# Side-chain replacements in an antibody Fv against maltose O-acetyltransferase

Our target was maltose O-acetyltransferase from Flavobacteriaceae: MKIEKAHRGDAEKITDLTICSKNYWNYGDSQIAEWKDELTITSKYIDENQVYKLTINNELIGFYAFRPENNELVKLNFLFIEPKYIGKGHGKILMTDFVKRIEKTGHKKATLDADPNAEKFYESVGFKVVGKLKSSIKDRFLPIMEMEIKPAYNNI

Here is the starting antibody Fv, numbered sequentially along each chain: VH: EVQLVQSGAEVKKPGSSVKVSCKASGYTFTSYYISWVRQAPGQGLEWMGEIVPKWGRAYYAQKFQGRVTITADESTSTAYMELSSLRSEDTAVYYCARFVFDYETFDYWGQGTLVTVSS VL: NFMLTQPHSVSESPGKTVTISCTRSSGSIGDFNVQWYQQRPGSAPTTVIYQDNERPSGVPDRFSGSIDSSSNSASLTISGLKTEDEADYYCQSGDFYLDVVVFGGGTKLTVL

This is the structural model for those sequences.
Amino acid sequence: MKIEKAHRGDAEKITDLTICSKNYWNYGDSQIAEWKDELTITSKYIDENQVYKLTINNELIGFYAFRPENNELVKLNFLFIEPKYIGKGHGKILMTDFVKRIEKTGHKKATLDADPNAEKFYESVGFKVVGKLKSSIKDRFLPIMEMEIKPAYNNI
Amino acid sequence: EVQLVQSGAEVKKPGSSVKVSCKASGYTFTSYYISWVRQAPGQGLEWMGEIVPKWGRAYYAQKFQGRVTITADESTSTAYMELSSLRSEDTAVYYCARFVFDYETFDYWGQGTLVTVSS
Amino acid sequence: NFMLTQPHSVSESPGKTVTISCTRSSGSIGDFNVQWYQQRPGSAPTTVIYQDNERPSGVPDRFSGSIDSSSNSASLTISGLKTEDEADYYCQSGDFYLDVVVFGGGTKLTVL
Repeated sequence: MKIEKAHRGDAEKITDLTICSKNYWNYGDSQIAEWKDELTITSKYIDENQVYKLTINNELIGFYAFRPENNELVKLNFLFIEPKYIGKGHGKILMTDFVKRIEKTGHKKATLDADPNAEKFYESVGFKVVGKLKSSIKDRFLPIMEMEIKPAYNNI
Repeated sequence: EVQLVQSGAEVKKPGSSVKVSCKASGYTFTSYYISWVRQAPGQGLEWMGEIVPKWGRAYYAQKFQGRVTITADESTSTAYMELSSLRSEDTAVYYCARFVFDYETFDYWGQGTLVTVSS
Repeated sequence: NFMLTQPHSVSESPGKTVTISCTRSSGSIGDFNVQWYQQRPGSAPTTVIYQDNERPSGVPDRFSGSIDSSSNSASLTISGLKTEDEADYYCQSGDFYLDVVVFGGGTKLTVL
């Protein structure tokens, strides 16, 4: 099991995983089609952003993506797991990698706009709800969540 | 045009200290780790430690913990490695290298600084 | 702590293929990235492989990297050997979560 920086050639596989994973929550094909542009991870996006993939025996299982907003804050833009691996701890493995990675870059805070179905998962990682954002689905809101990042002191 | 330029060769006596500098140019200094790697004559590469210049926090290989101090000065884009209580086995070429933490590779290296420890 | 063990030297004729191994003593070689560096006498190392099997721009495709989980090892393979490939080669890996970076002992490649 390995987490590594995605390559621009991974764009199609990562997009397919994103769409399949989003549809795990039974949004339906028409709603997923409305989100197609938002759920498409292009080679350009991979080149310009921090995208990390989880593989098992060279099979893509999941990924996350983030972007620095400033010197102190990053935004987690994507976290998706292949549906047959959801609920098996792979999301926590990806978030452990993410936290370590932003600690080493010196960022102090992470933010995200959560799928409501994932709010409890992000709370278990250490995020807290600080607001809400209107969804494209009527009467649906996305929790805006934040987490403070504490430096690791392993070699003191 | 990334460049890492190190200070010149030094001859030191056992028990003394040495401080090697590494001036970075051609990139945003605070965006990359600087690592220190040494190579004794006829020997392999040995990682000593690294610093995140933005944070100013250093991490050290266990072997060097307590003898090495790695620092960075953002205002001059310069990293430093100081090794204390020198012994003859510390005779080596000392390299600074830029660590691209996303790919876990050393993509640019300084020219090396020979430190000779002899009585 | 873990070690990366390489053969001390290998040799092969021009035009042939050589493989340099890198065996990890503890933990899985497949859990972390493996890099390979070439070092010519009097020069700093340069990257020839990163992320197990990726080549930086300018590195010829006759250089390739691979992982063998069953032997807990990585390999650098150089096909179509040229006399200019004569150098020392180092593998490097680590543990990202423990802030550990480890080099292999190095392999002297002689092209005869």

Every structure and every shift in binding described here came from computation, and none was measured.

## 1. Light Y97K

We begin in CDR-L3 with light Y97K, whose predicted effect on binding was strongly negative. The tyrosine had rested against a target helix, touching D97 and K100 there and forming a hydrogen bond to the aspartate. With lysine in its place, the antibody could not be placed reliably on the target, so we have no new contacts to inspect.

You might have expected a lysine to pair with target D97. But it also brought a positive charge toward target K100 and gave up a broad aromatic surface, and either could explain the loss. The starting design stayed in place.

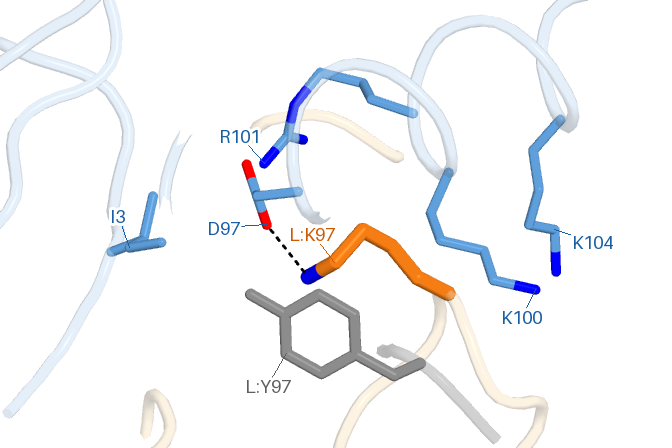
Light Y97K, with the old side chain in gray, the new one in orange, and target residues including D97, K100 and R101 in blue. Only one of the repeated predictions is pictured each time, with dashes for its possible hydrogen bonds; some don't hold up in repeat predictions, and the text doesn't count them.

## 2. Heavy W55N and heavy R57Q

Next came two replacements in CDR-H2, heavy W55N and R57Q, and this variant's predicted affinity for the target increased. The tryptophan had lain against G106 in a target loop, whereas the smaller asparagine only grazed that glycine and target E103. Heavy position 57 stayed at the fringe, trading a faint contact with target Y153 for one with A152.

Nearby, heavy K54 gained a hydrogen bond to target H107. Perhaps losing a bulky side chain let the antibody loop settle more comfortably, although this design alone could not tell us which replacement mattered. Both were carried forward in the best design so far.

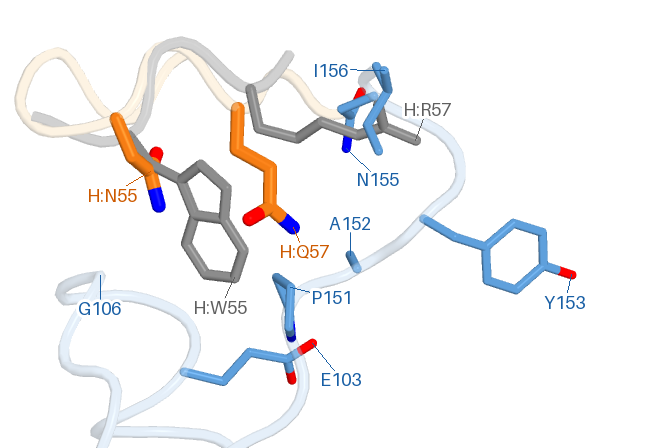
Heavy W55N and R57Q, shown with target E103, G106, A152 and Y153.

## 3. Heavy Q57R

When heavy Q57R was introduced, restoring the arginine, the modelled complex was about as tight as that of the best design so far. The glutamine had only brushed target A152, and the longer arginine leaned on target P151, to no evident benefit.

Notice what this comparison separated. With heavy N55 present, either residue served at heavy position 57, so the previous gain most likely came from W55N. The glutamine was retained.

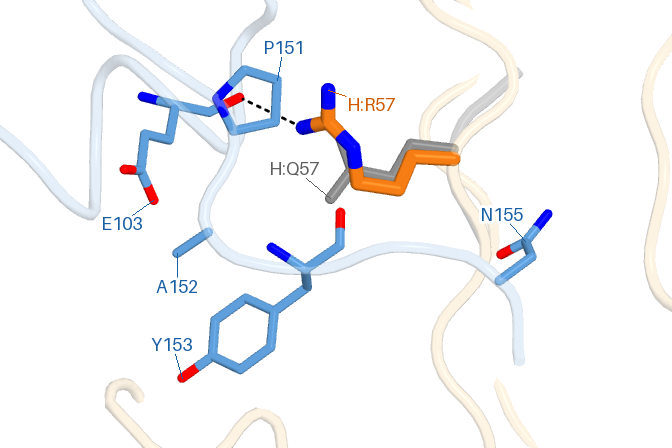
Heavy Q57R, shown with target P151, A152 and Y153.

## 4. Light Q51Y

After light Q51Y in CDR-L2, the binder showed a predicted loss in affinity relative to the best design so far. The glutamine had formed hydrogen bonds along a target strand, to E4 and to the backbone of K5. Tyrosine kept only the backbone bond. Elsewhere, light E54 no longer rested against target H7, and heavy K54 lost its hydrogen bond to the backbone of target N71.

A glutamine amide can donate and accept hydrogen bonds through separate atoms, which probably suited this strand better than a hydroxyl on a rigid ring. Light Q51 stayed.

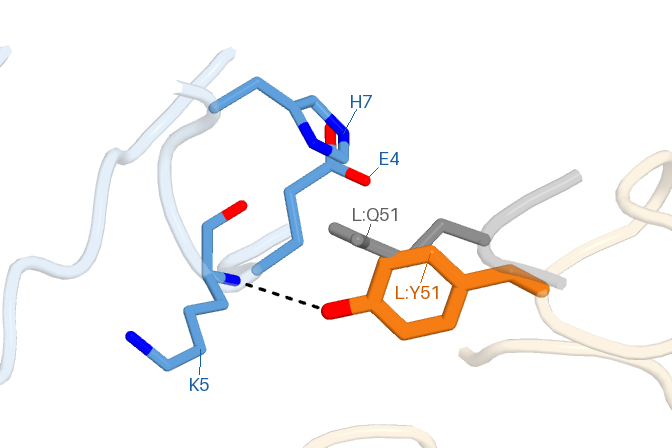
Light Q51Y, shown with target E4, K5 and H7.

## 5. Heavy F101D and light D31Y

The variant combining heavy F101D in CDR-H3 with light D31Y in CDR-L1 was expected to bind less tightly than the best design so far. The phenylalanine had covered R101 and T105 on the target helix, and the aspartate exchanged that packing for a salt bridge to target R101. Light D31 had scarcely reached target M1 and K2, while the tyrosine settled against the methionine.

Those new contacts sound attractive, but hydrogen bonds disappeared between light Q51 and target E4, and between heavy K54 and the backbone of target N71. Stripping water from the new aspartate may also have been costly. We cannot divide the blame between the replacements, and neither was kept.

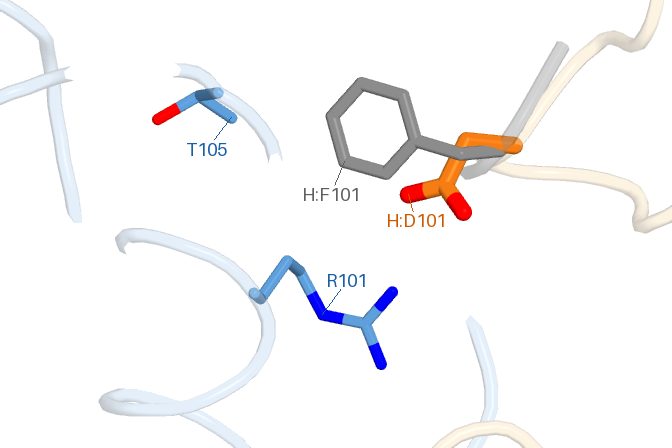
Heavy F101D, shown with target R101 and T105.

## 6. Light D31L and light F96E

Owing to light D31L and F96E together, the predicted complex weakened greatly, and no dependable binding arrangement emerged. Light D31 had been marginal, at the edge of target M1 and K2. Light F96 in CDR-L3, however, had spread across target K100, R101 and K104.

Remember that lysine and arginine have long hydrocarbon stems on which a ring can lie. Losing that packing seems the likelier cause, even with a complementary charge on offer, but the leucine's share remained unknown. Both replacements were dropped.

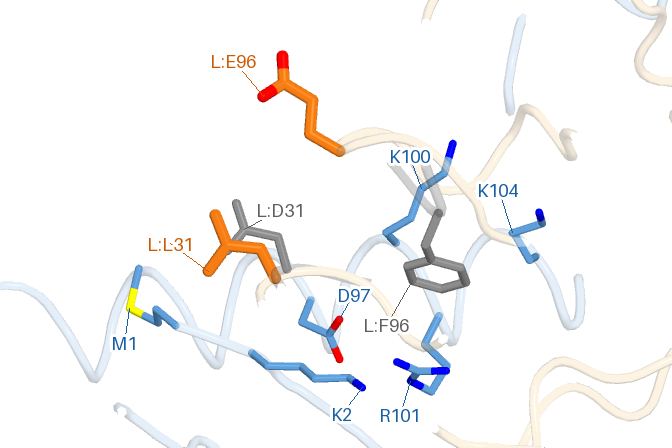
Light D31L and F96E laid onto the earlier design's pose, with target M1, K2, K100, R101 and K104.

## 7. Heavy F101I

Back in CDR-H3, the computed effect of heavy F101I on binding was positive. Where phenylalanine had contacted target R101 and T105, isoleucine nestled against target K104. Heavy K54 also gained packing against target G106.

The position stayed hydrophobic but changed shape, and a compact, branched side chain may have fitted this part of the helix better than a flat ring. This became the best design so far, with heavy I101 joining N55 and Q57.

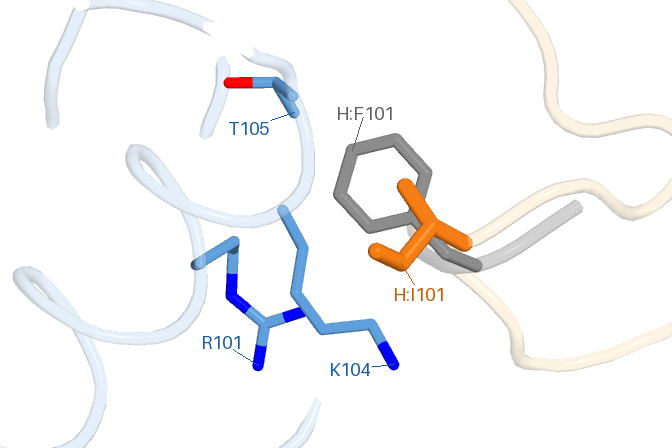
Heavy F101I, shown with target R101, K104 and T105.

## 8. Heavy I101E

The heavy I101E variant's predicted affinity for the target decreased. Glutamate formed a salt bridge with target R101 and gave up the isoleucine's contact with target K104. The surroundings shifted too. Heavy N55 took over from heavy K54 against target G106, and heavy Y59 met target K104. Meanwhile, hydrogen bonds were lost from heavy Y33 to the backbone of target K104, and from heavy D102 to target Y52.

As in design 5, an acid here found a partner and the design still fell behind, this time with no second replacement involved. Nonpolar packing was apparently worth more than the charge pair. The isoleucine stayed.

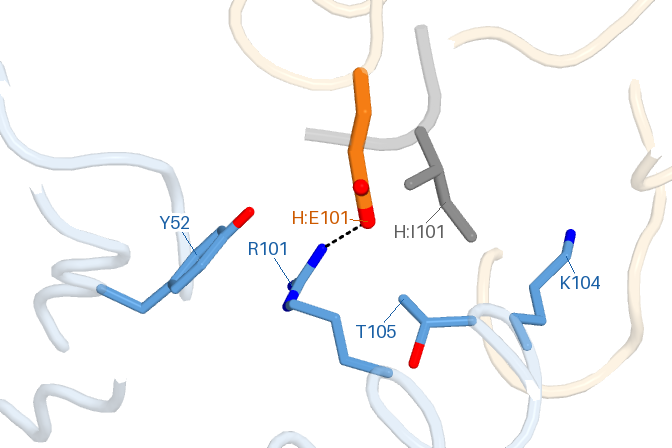
Heavy I101E, shown with target Y52, R101, K104 and T105.

## 9. Heavy Q57N and heavy D102M

When heavy Q57N and D102M were introduced, the complex was predicted to be far weaker, and its geometry was too uncertain to read. Heavy Q57 had made only glancing contact with target Y153. Heavy D102, in CDR-H3, had sat against target K5 and formed a hydrogen bond to target Y52.

Methionine is longer, uncharged and poor at hydrogen bonding, so it plausibly suited that polar patch badly. Heavy position 57 had already tolerated a change, which also casts suspicion on D102M without proving the case. Neither replacement went forward.

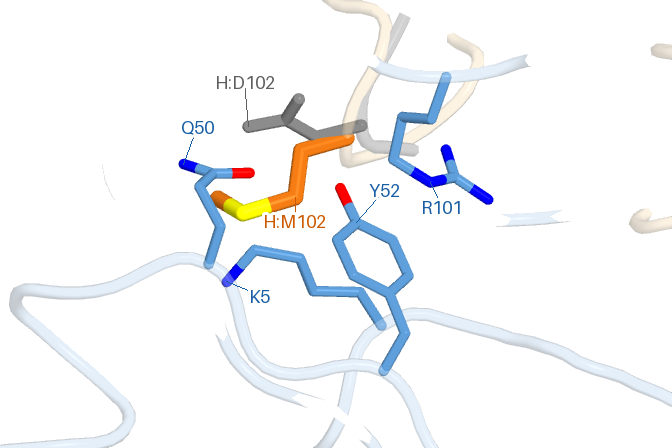
Heavy D102M laid onto the earlier design's pose, with target K5, Q50, Y52 and R101.

## 10. Light Q51N and light F96D

After light Q51N and F96D, the binder showed a large loss in computed affinity relative to the best design so far. No trustworthy model of the complex resulted, so we must reason from the old contacts.

Asparagine is one carbon shorter than glutamine and may have fallen short of target E4 and the K5 backbone. Aspartate removed the ring that had covered target K100, R101 and K104. An acid at light position 96 had again accompanied a steep decline, though again alongside another replacement. The pair was set aside.

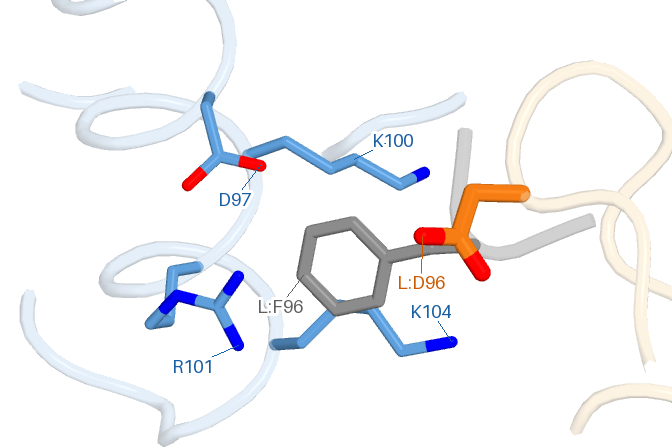
Light F96D laid onto the earlier design's pose, with target D97, K100, R101 and K104.

## 11. Heavy Y33L

The heavy Y33L variant, altered in CDR-H1, was expected to bind the target more tightly than the best design so far. Tyrosine had both pressed against target K104 and bonded to its backbone, and leucine kept only the packing. But consider the neighbours: heavy V52 and Y59 closed in on that same lysine, and heavy Y59 gained a hydrogen bond to target E103.

There were costs. Heavy K54 left target N71, light F96 left target K104, and heavy D102 lost its bond to target Y52. On balance, removing the ring may have given CDR-H2 room to approach the helix. Heavy L33 was carried forward.

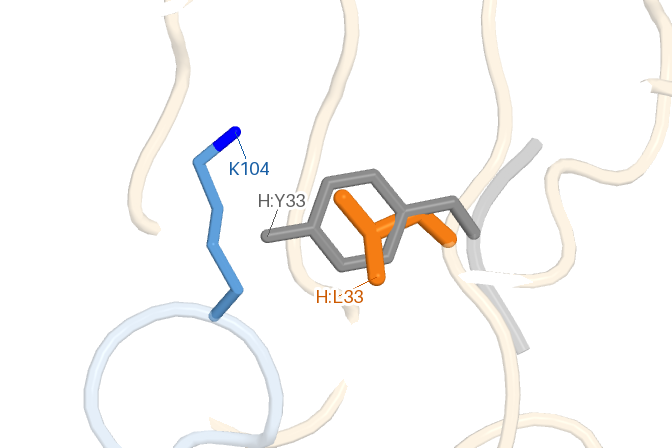
Heavy Y33L, shown with target K104.

## 12. Heavy K54V and light D99E

Owing to heavy K54V in CDR-H2 and light D99E in CDR-L3, the modelled complex weakened. Valine touched target G106 just as lysine had. Light D99 had formed salt bridges with both target K100 and K104, despite lying near the like charge of target E103. The longer glutamate paired only with K100.

Heavy Y59 also lost its hold on target E103 and K104. In exchange, heavy E104 paired with target R101, heavy D102 regained target Y52, and light F96 returned to target K104, evidently without making up the difference. Aspartate's shorter reach may have suited the two lysines, but the valine could also have contributed. Neither replacement was kept.

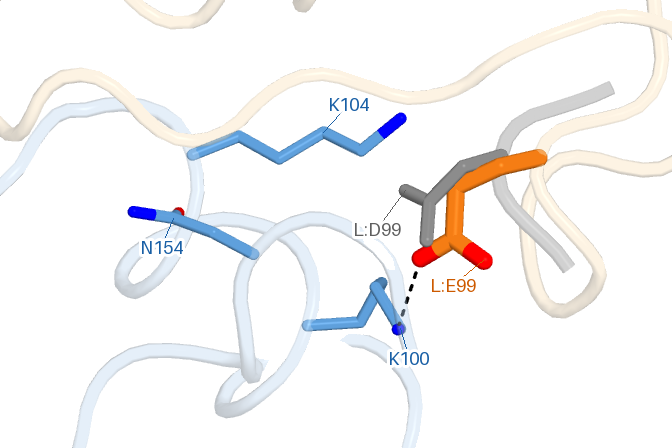
Light D99E, shown with target K100, K104 and N154.

## 13. Heavy L33Q

The predicted effect of heavy L33Q on binding was roughly neutral. Glutamine traded leucine's packing against target K104 for a hydrogen bond to that residue's backbone, while heavy I101 picked up contacts with target R101 and T105.

Tyrosine had made that backbone bond as well, yet had fared less well than leucine. So a slimmer side chain probably mattered more here than polarity did. The best design so far kept its leucine.

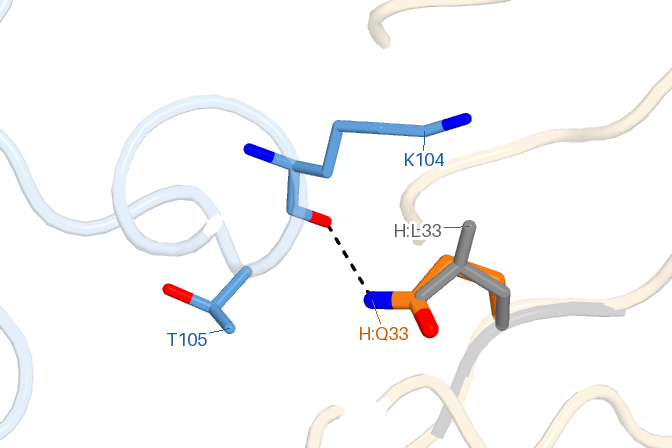
Heavy L33Q, shown with target K104 and T105.

## 14. Light Y97G

The light Y97G variant's computed affinity for the target decreased. Without a side chain, this CDR-L3 position lost its hydrogen bond to target D97 and its packing against target D97 and K100, leaving only a trace of contact with the lysine.

Heavy Q57 gained contact with target P151 and a bond to the backbone of target A152, and heavy I101 reached target R101, but these did not compensate. Together with design 1, this suggested that the tyrosine itself contributed to the interface. It was retained.

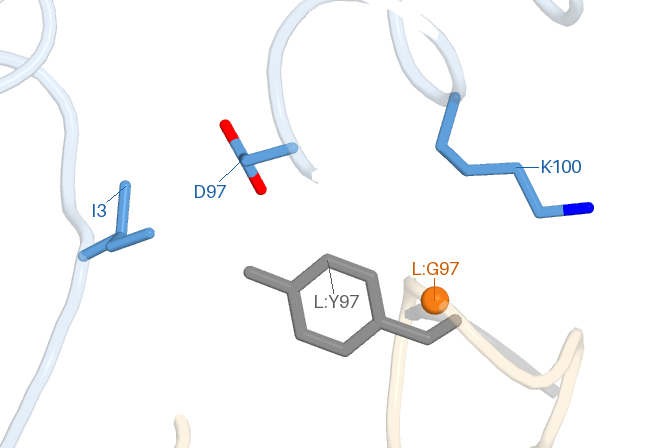
Light Y97G, shown with target I3, D97 and K100.

## The best design and what this target wants

Design 11 was the best overall, and it was predicted to bind far better than the start. It carried heavy Y33L, W55N, R57Q and F101I, with the light chain unchanged.

Here is its sequence: VH: EVQLVQSGAEVKKPGSSVKVSCKASGYTFTSYLISWVRQAPGQGLEWMGEIVPKNGQAYYAQKFQGRVTITADESTSTAYMELSSLRSEDTAVYYCARFVIDYETFDYWGQGTLVTVSS VL: NFMLTQPHSVSESPGKTVTISCTRSSGSIGDFNVQWYQQRPGSAPTTVIYQDNERPSGVPDRFSGSIDSSSNSASLTISGLKTEDEADYYCQSGDFYLDVVVFGGGTKLTVL

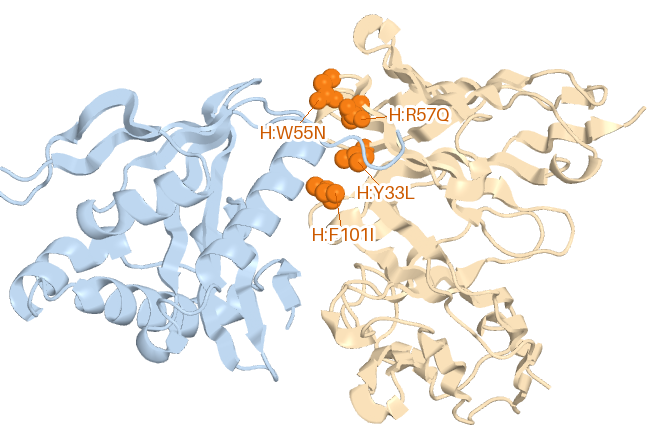
The whole final complex, with the target in pale blue, the binder in pale orange, and side chains that differ from the start as orange spheres.

So what should you take away? Along the target helix from D97 to T105, the predictions favored packing against the stems of the basic residues. That meant compact, hydrophobic isoleucine at heavy 101, leucine or glutamine at heavy 33, and aromatic rings at light 96 and 97. Heavy V52 and Y59 helped surround target K104, while heavy E50 and light D99 supplied the salt bridges.

Near the target's N-terminus, the favored designs kept mostly polar partners: light N33 and D52 for target K2, light Q51 for target E4 and the K5 backbone, and light E54 for target H7. Heavy D102 and Y103 lay against target K5. At the rim, heavy 57 accepted either glutamine or arginine.

The predictions argued against bulky rings at heavy 33, heavy 55 and light 51, against removing light Y97, and against an acid at heavy 101. Acids at light 96, methionine at heavy 102 and glutamate at light 99 also looked risky, though each appeared only in paired replacements. Even on this positively charged helix, the predictions favored keeping well-fitted nonpolar contacts over exchanging them for another negative charge.